Mutations in a minibinder against an HTH luxR-type domain protein

The target, an HTH luxR-type domain-containing protein from unclassified Chloroflexota (possibly one domain of it): MAKLSRKQAKEIIETYLAQHPNATSSEIGKALRVSKQRAHQLLKLVKGADTPLTDRELVILRYVAMGNANKEIGKTLNLDEQTIKNEVTVILAKLSANNRAHAVALAVQQGLISLDDVKPA

The starting binder, 70 residues long: MTKEEREELLKAFLDYGVELAKKLDEDDEEAQNYFLKALLSYYKFVKDPDGDEEYVESAMESIEKFAKKQ

Co-folded model of the target and the binder:
């Protein structure tokens, strides 16, 4: 399944908006050849970068810091792997992180999580 | 090193570590895991330096290996 990465989506949308600052989700959808609903979802993910992490997202991020794969996190939290994958995607968006390691580093730097009780996997 | 010096190194490590982690390929799980191992090891060292000198040496080696991959 060929999906845009967060980095690719961010770059494409930002580049387009630099040239068309008043573009609507409908106009972006046409330009990127995606539905209006998909363009709206992508805009929300890009613009959600400053939203605080929830308690559940912080828990998930601590397990990521241990080196756990999404399947292992799901098993521990009694959630399926796809649910964890979706949650990690939201965490990356909220932190403006390029990857899981970057997200953990940002969260520790900003004091959002503590590694005091984290054990290596 | 003094406790204050280790705290300053942790802050510097976190600042540089964010920039290094930002550049990791999102599909390169091995590099990301090396970074996370190094981060956790260094964090524990700053918090309790008498607890695991071998862990610190391993963390420093992991950081050096990561830096050479970049």
């Amino acid at each position: 399944m060929a999906k845009l990465s967060r980095k690719q989506a961010k770059e494409i949308i930002e580049t387009y908006l630099a040239q068309h600052p008043n573009a609507t989700s409908s106009e972006i959808g046409k330009a990127l050849r995606v539905s209006k609903q998909r363009a709206h979802q992508l805009l929300k993910l890009v613009k959600g970068a400053d939203t605080p992490l929830t308690d559940r997202e912080l828990v998930i991020l601590r397990y990521v810091a241990m080196g756990n794969a999404n399947k292992e996190i799901g098993k521990t939290l009694n959630l399926d792997e796809q649910t964890i994958k979706n949650e990690v995607t939201v965490i990356l968006a909220k932190l403006s992180a390029n990857n899981r390691a970057h997200a953990v580093a940002l969260a520790v730097q900003q004091g959002l999580i503590s590694l005091d009780d984290v054990k290596p996997a | 090193m003094t406790k204050e010096e280790r705290e300053e190194l942790l802050k510097a490590f976190l600042d540089y570590g964010v920039e290094l982690a930002k550049k990791l390929d999102e599909d390169d799980e091995e590099a990301q895991n090396y970074f996370l191992k190094a981060l956790l090891s260094y964090y524990k060292f700053v918090k309790d330096p008498d607890g695991d000198e071998e862990y610190v040496e391993s963390a420093m080696e992991s950081i050096e290996k990561f830096a050479k991959k970049q």

The site spans target helices and adjoining loops. Binder helix 1 lies along the target's Ala101, His102, Ala105, Leu106, Val108 and Gln109, while the backbone around its end hydrogen-bonds to target Asn98 and Asn99. Helix 2 runs from target Asn99 past Val104 to the target's Leu115–Pro120 stretch. Below, residues belong to the binder unless assigned to the target. Every structure and every effect on binding here is computed rather than measured.

1. What does Leu36Ala do in helix 2? Result: Computed binding goes down. Leucine rests against target Ala101 and Val104, whereas alanine touches only target Ala65. New contacts form elsewhere, but they apparently cannot offset the losses, including this nonpolar packing. The starting design remains the running best.

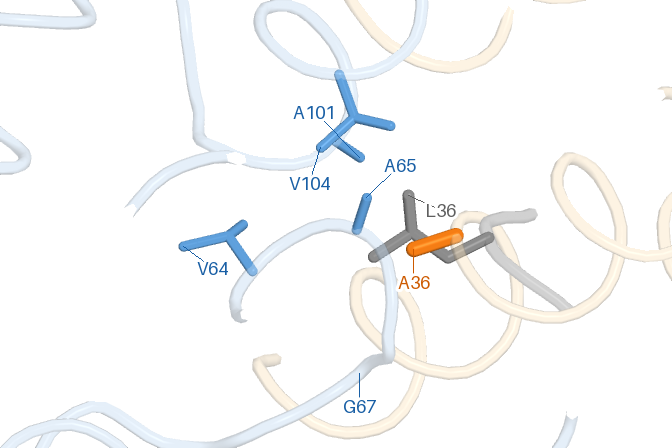
Leu36Ala near target Val64, Ala65, Ala101 and Val104, with the old side chain gray, the new one orange and target residues blue. These views use one predicted model apiece and draw its polar contacts as dashes; the text follows the consensus of the predictions, so the two can differ.

2. How do Lys22Arg and Tyr43Phe fare together? Result: The modelled interaction is about the same, and neither mutation is kept. Arg22 preserves lysine's contacts with target Asn98 and His102. Phe43 keeps the ring packing but, lacking a hydroxyl, loses hydrogen bonds to target Ser114 and Asp116, with no evident net cost in this pair.

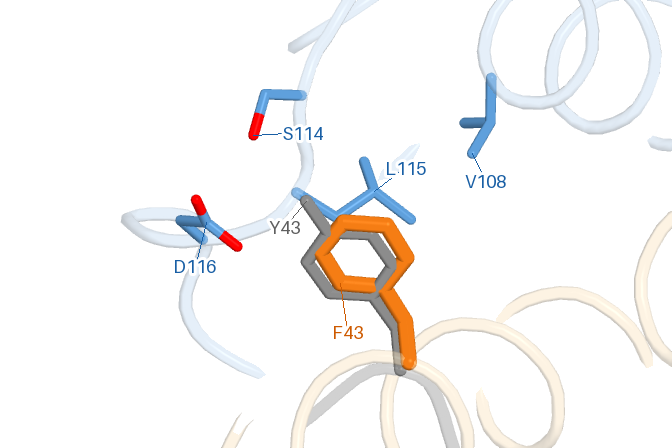
Tyr43Phe beside target Val108, Ser114, Leu115 and Asp116.

3. What if Lys22Arg comes with Leu40Met? Result: Computed binding hardly moves, so the running best stands. Arg22 again behaves like lysine. In helix 2, Met40 still meets target Leu115 and Val118, though it gives up leucine's contact with target Pro120.

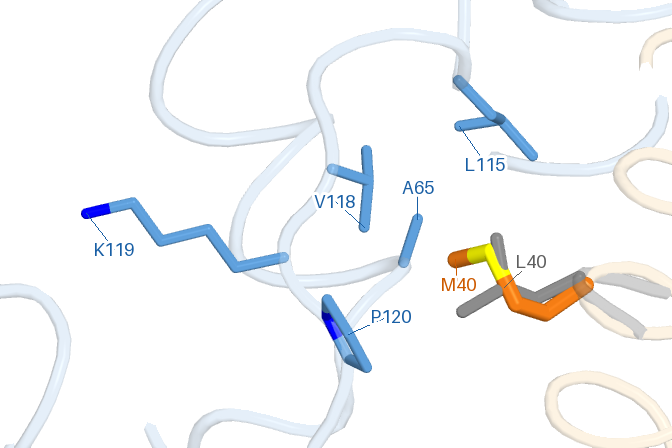
Leu40Met with target Leu115, Val118 and Pro120.

4. What comes of Lys37Arg and Leu39Met in helix 2? Result: The modelled interaction gets stronger, and this design becomes the running best. Lys37 has no stable partner, but the longer arginine hydrogen-bonds to the backbone of target Gly67. Nearby, Glu29 gains a salt bridge to target Arg100, and Asn33 meets target Gly67. Residue 39 only grazes the target either way, so arginine seems the likelier contributor, although this design does not separate the two.

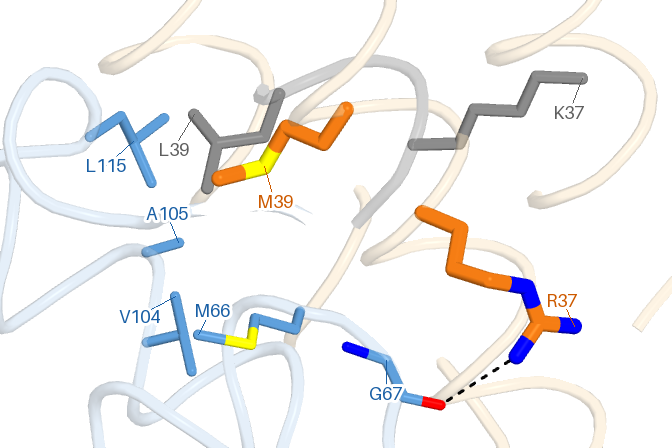
Lys37Arg and Leu39Met with target Gly67, Val104 and Ala105.

5. What happens with Glu26Lys in the loop and Gln32Met in helix 2? Result: Computed binding falls, and both are dropped. Reversing the charge at 26 removes a salt bridge to target Arg6. Met32 fits against target Asn99, Arg100 and Ala101 but loses glutamine's hydrogen bond to the target's Arg100 backbone. Either polar loss could be responsible.

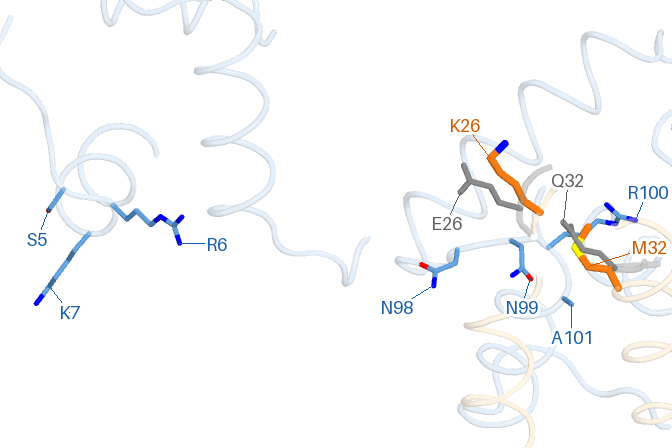
Glu26Lys and Gln32Met among target Arg6, Asn98, Asn99, Arg100 and Ala101.

6. How does helix 2 take Gln32Leu and Leu36Trp? Result: The modelled interaction gets much weaker. No reliable bound arrangement emerges, so the new contacts are unknown. Leucine cannot make glutamine's side-chain hydrogen bond, and tryptophan may be too bulky for the space Leu36 fills.

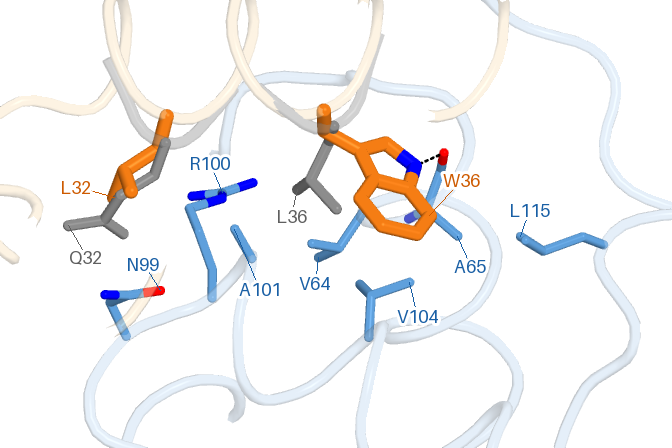
Gln32Leu and Leu36Trp with target Val64, Asn99, Arg100, Ala101 and Val104.

7. What is the effect of Leu14Ile with Lys44Tyr? Result: Computed binding goes up, and both join the running best. In helix 1, Ile14 touches target Gln109 as well as Val108. In helix 2, Tyr44 keeps lysine's hydrogen bonds to the target backbone at Leu115 and Val118, adds one at target Asp116, and lies against target Leu115, Lys119 and Pro120. A broad ring with a polar tip plausibly suits this stretch, though either mutation may contribute.

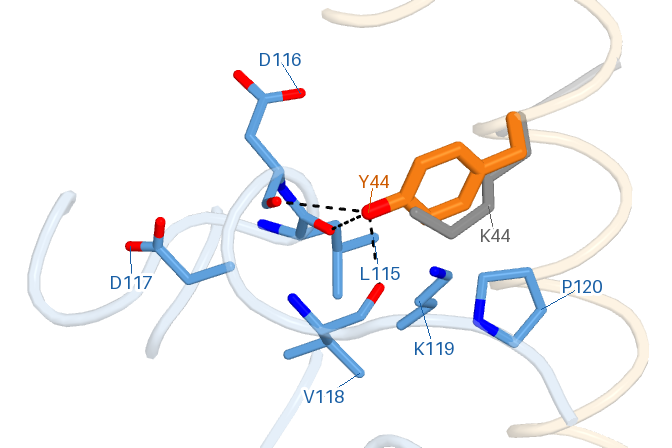
Lys44Tyr alongside target Leu115, Asp116, Val118, Lys119 and Pro120.

8. What does Leu36Lys do on its own? Result: Computed binding drops sharply. Lysine hydrogen-bonds to the backbone of target Val64 and touches target Ala65 and Ala101, but loses leucine's packing against target Arg100 and Val104. Placing a charge in this largely nonpolar patch probably costs more than the bond returns.

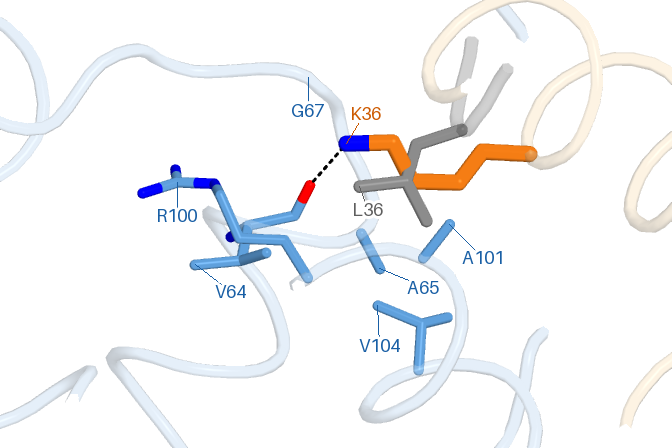
Leu36Lys among target Val64, Ala65, Arg100, Ala101 and Val104.

9. And reversing a charge with Arg37Glu? Result: The modelled interaction becomes far weaker. Glutamate finds no lasting partner, the hydrogen bond to target Gly67 disappears, and Glu29 loses its salt bridge to target Arg100. The target backbone here appears to favor a long hydrogen-bond donor, which may also hold the neighboring contacts in place.

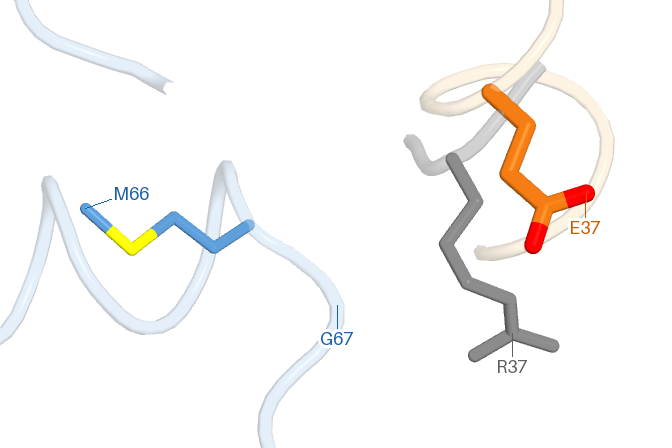
Arg37Glu next to target Met66 and Gly67.

10. What about Leu24Thr in the loop and Phe35Met in helix 2? Result: Computed binding goes down steeply. Residue 24 keeps its backbone hydrogen bond to target Asn99, and residue 35 still just brushes target Ala101. Lys22 loses its backbone bond to target Asn98, but the contacts do not explain so large a fall.

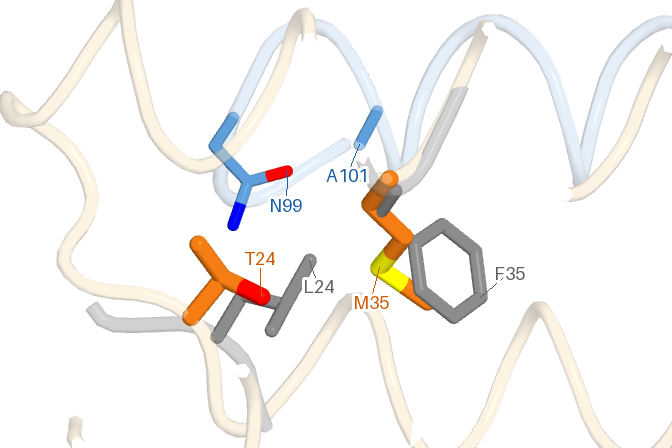
Leu24Thr and Phe35Met with target Asn99 and Ala101.

11. How does a design with Leu24His and Leu36Pro perform? Result: Its modelled interaction is much weaker. The binder cannot be placed on the target with any certainty. Proline lacks the backbone NH that a helix needs and may distort helix 2 while removing leucine's packing; histidine's share is unknown.

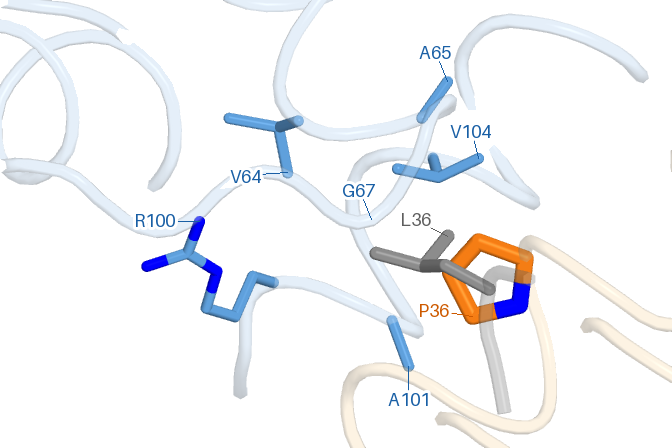
Leu36Pro near target Val64, Arg100, Ala101 and Val104.

12. What follows from Lys22His and Leu36Met? Result: There is a large drop in computed binding. His22 retains lysine's contacts and adds a hydrogen bond to target Asn98. Met36 still meets target Val64, Ala101 and Val104 but leaves target Arg100, which also loses contacts with Glu29, Gln32 and Asn33. Disturbing that cluster may explain the drop, though neither mutation is isolated.

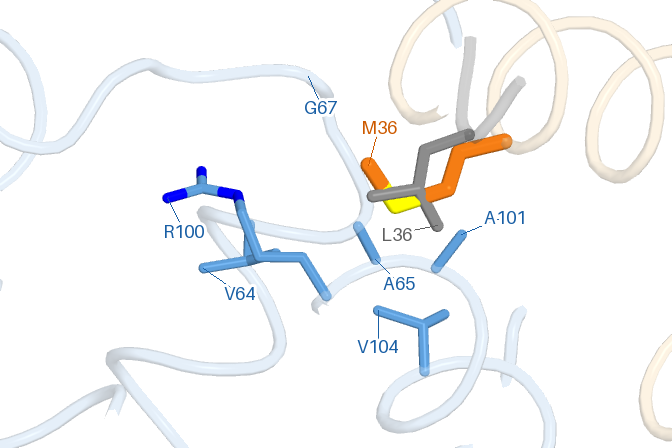
Leu36Met with target Val64, Arg100, Ala101 and Val104.

13. What does Leu40Met do alone in the running best? Result: The modelled interaction weakens greatly. Methionine again misses target Pro120, while Tyr44 loses its bond to target Asp116 and Leu36 parts from target Arg100. The same mutation is tolerated in design 3, so its cost seems to depend on the surrounding sequence, perhaps on Tyr44 one helical turn away.

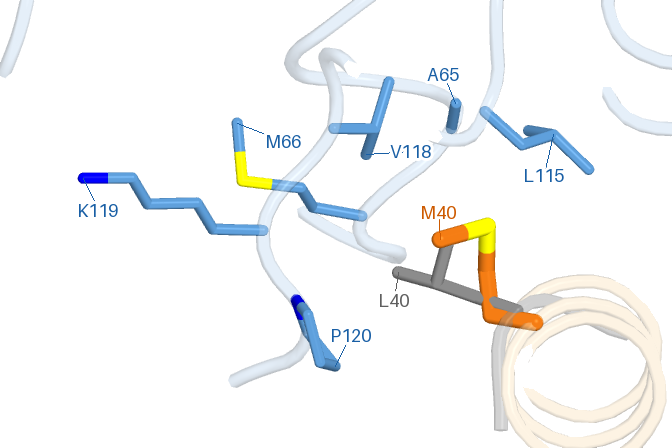
Leu40Met beside target Leu115, Val118, Lys119 and Pro120.

14. How do Ala21Glu in helix 1 and Glu29Ala in helix 2 play out? Result: Computed binding is far lower. There is no dependable model of this complex. Ala21 sits against target Ala101 and His102, where glutamate may not fit, and alanine at 29 cannot form the salt bridge to target Arg100. Either could matter.

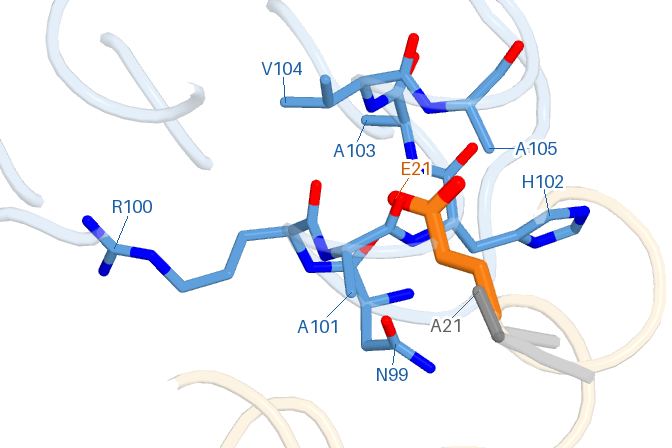
Ala21Glu, laid onto the earlier design's pose, near target Asn99, Ala101 and His102.

15. What if the loop carries Leu24Ile and Glu26Asn? Result: Computed binding stays roughly level, and neither is carried forward. Ile24 keeps the backbone bond to target Asn99. Asn26 engages target Asn98 and Asn99, which glutamate only skims, but Lys22 loses its bond to target Asn98. These changes may cancel out.

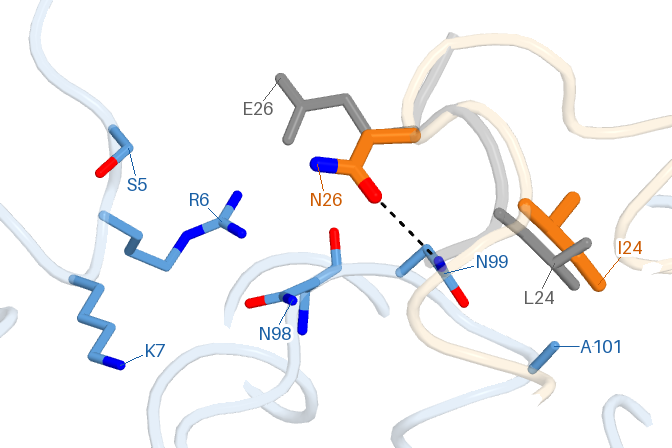
Leu24Ile and Glu26Asn with target Arg6, Asn98 and Asn99.

16. What happens with Tyr43Phe by itself? Result: The modelled interaction gets weaker. The ring still lies against target Leu115 and Asp116, but the hydrogen bond to the latter is gone. The hydroxyl therefore seems useful in this background, although design 2 loses it with no net penalty.

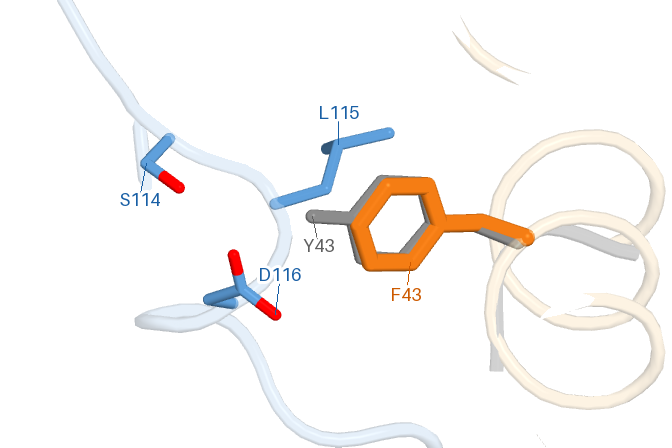
Tyr43Phe next to target Ser114, Leu115 and Asp116.

17. Where do Lys22Tyr and Glu29Gln lead? Result: Computed binding is little changed, and the running best stays. Tyr22 loses the backbone bond to target Asn98 but rests against target Lys7, Asn98 and His102. Gln29 replaces the salt bridge to target Arg100 with a hydrogen bond and packing, suggesting that a neutral polar partner can serve.

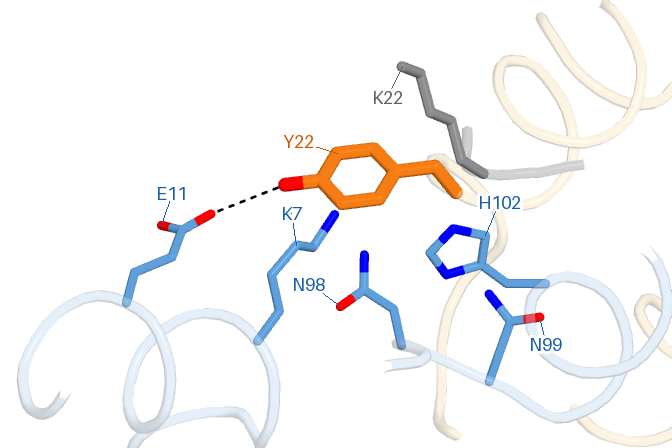
Lys22Tyr among target Lys7, Asn98 and His102.

18. How does helix 2 respond to Asn33Glu and Leu40Ile? Result: Computed binding goes down a long way. Glu33 loses asparagine's hydrogen bond to target Arg100 despite its complementary charge, and Glu29's salt bridge goes too. Ile40 reaches target Val118 but no longer Leu115 or Pro120, possibly because it branches closer to the backbone. Both may contribute.

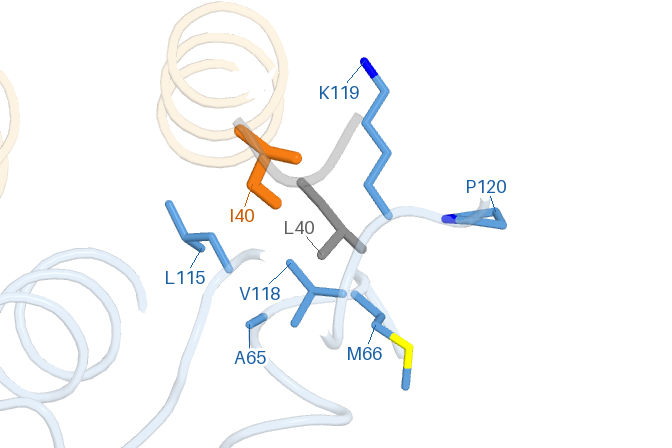
Leu40Ile with target Leu115, Val118 and Pro120.

19. What does Phe45Leu do in helix 2? Result: The modelled interaction gets stronger, making this the running best. Neither side chain makes a persistent contact with the target, so contacts do not explain the gain. An effect on the binder's own packing is possible.

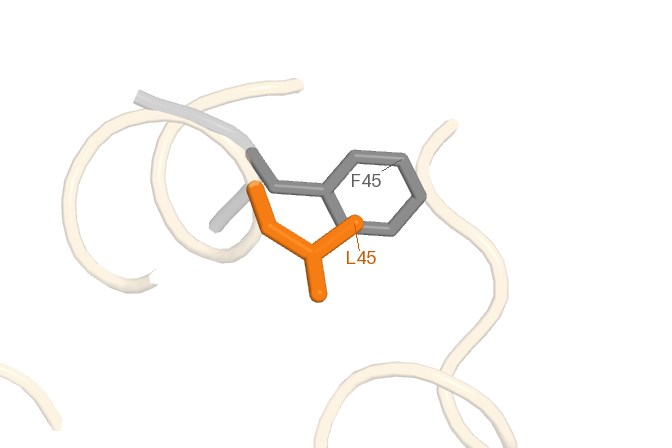
Phe45Leu, with no target residue close enough to be drawn.

Design 19 is the best overall. It carries Leu14Ile, Lys37Arg, Leu39Met, Lys44Tyr and Phe45Leu, its computed binding is far stronger than the starting design's, and its interface is predicted with confidence.

Its sequence: MTKEEREELLKAFIDYGVELAKKLDEDDEEAQNYFLRAMLSYYYLVKDPDGDEEYVESAMESIEKFAKKQ

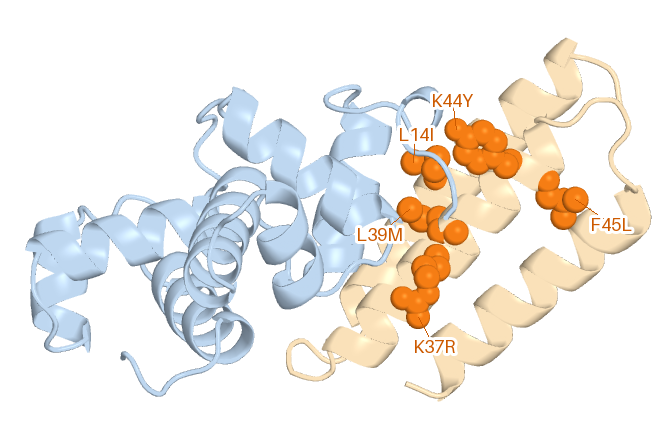
The whole final complex, with the target pale blue, the binder pale orange and side chains that differ from the start as orange spheres.

What does this target want from a binder? The predictions favor a closely fitted nonpolar core: Leu36 against target Val64, Ala101 and Val104, and Leu40 against target Leu115, Val118 and Pro120. On helix 1, aliphatic Ile14 and Val18 and the small Ala21 cover the target helix from Ala101 to Gln109.

Around that core, they favor hydrogen bonds: arginine at 37 for the target's Gly67 backbone, polar side chains at 29, 32 and 33 around target Arg100, and tyrosines at 43 and 44 for the target's Leu115–Pro120 stretch. Away from the interface, they prefer leucine to phenylalanine at 45.

The predictions disfavor shrinking or charging Leu36, and every design that replaces it has lower computed binding. They also argue against glutamate at 37 and, in the later background, methionine at 40 or phenylalanine at 43. Even a conservative mutation that is tolerated in one design can weaken the modelled interaction in another.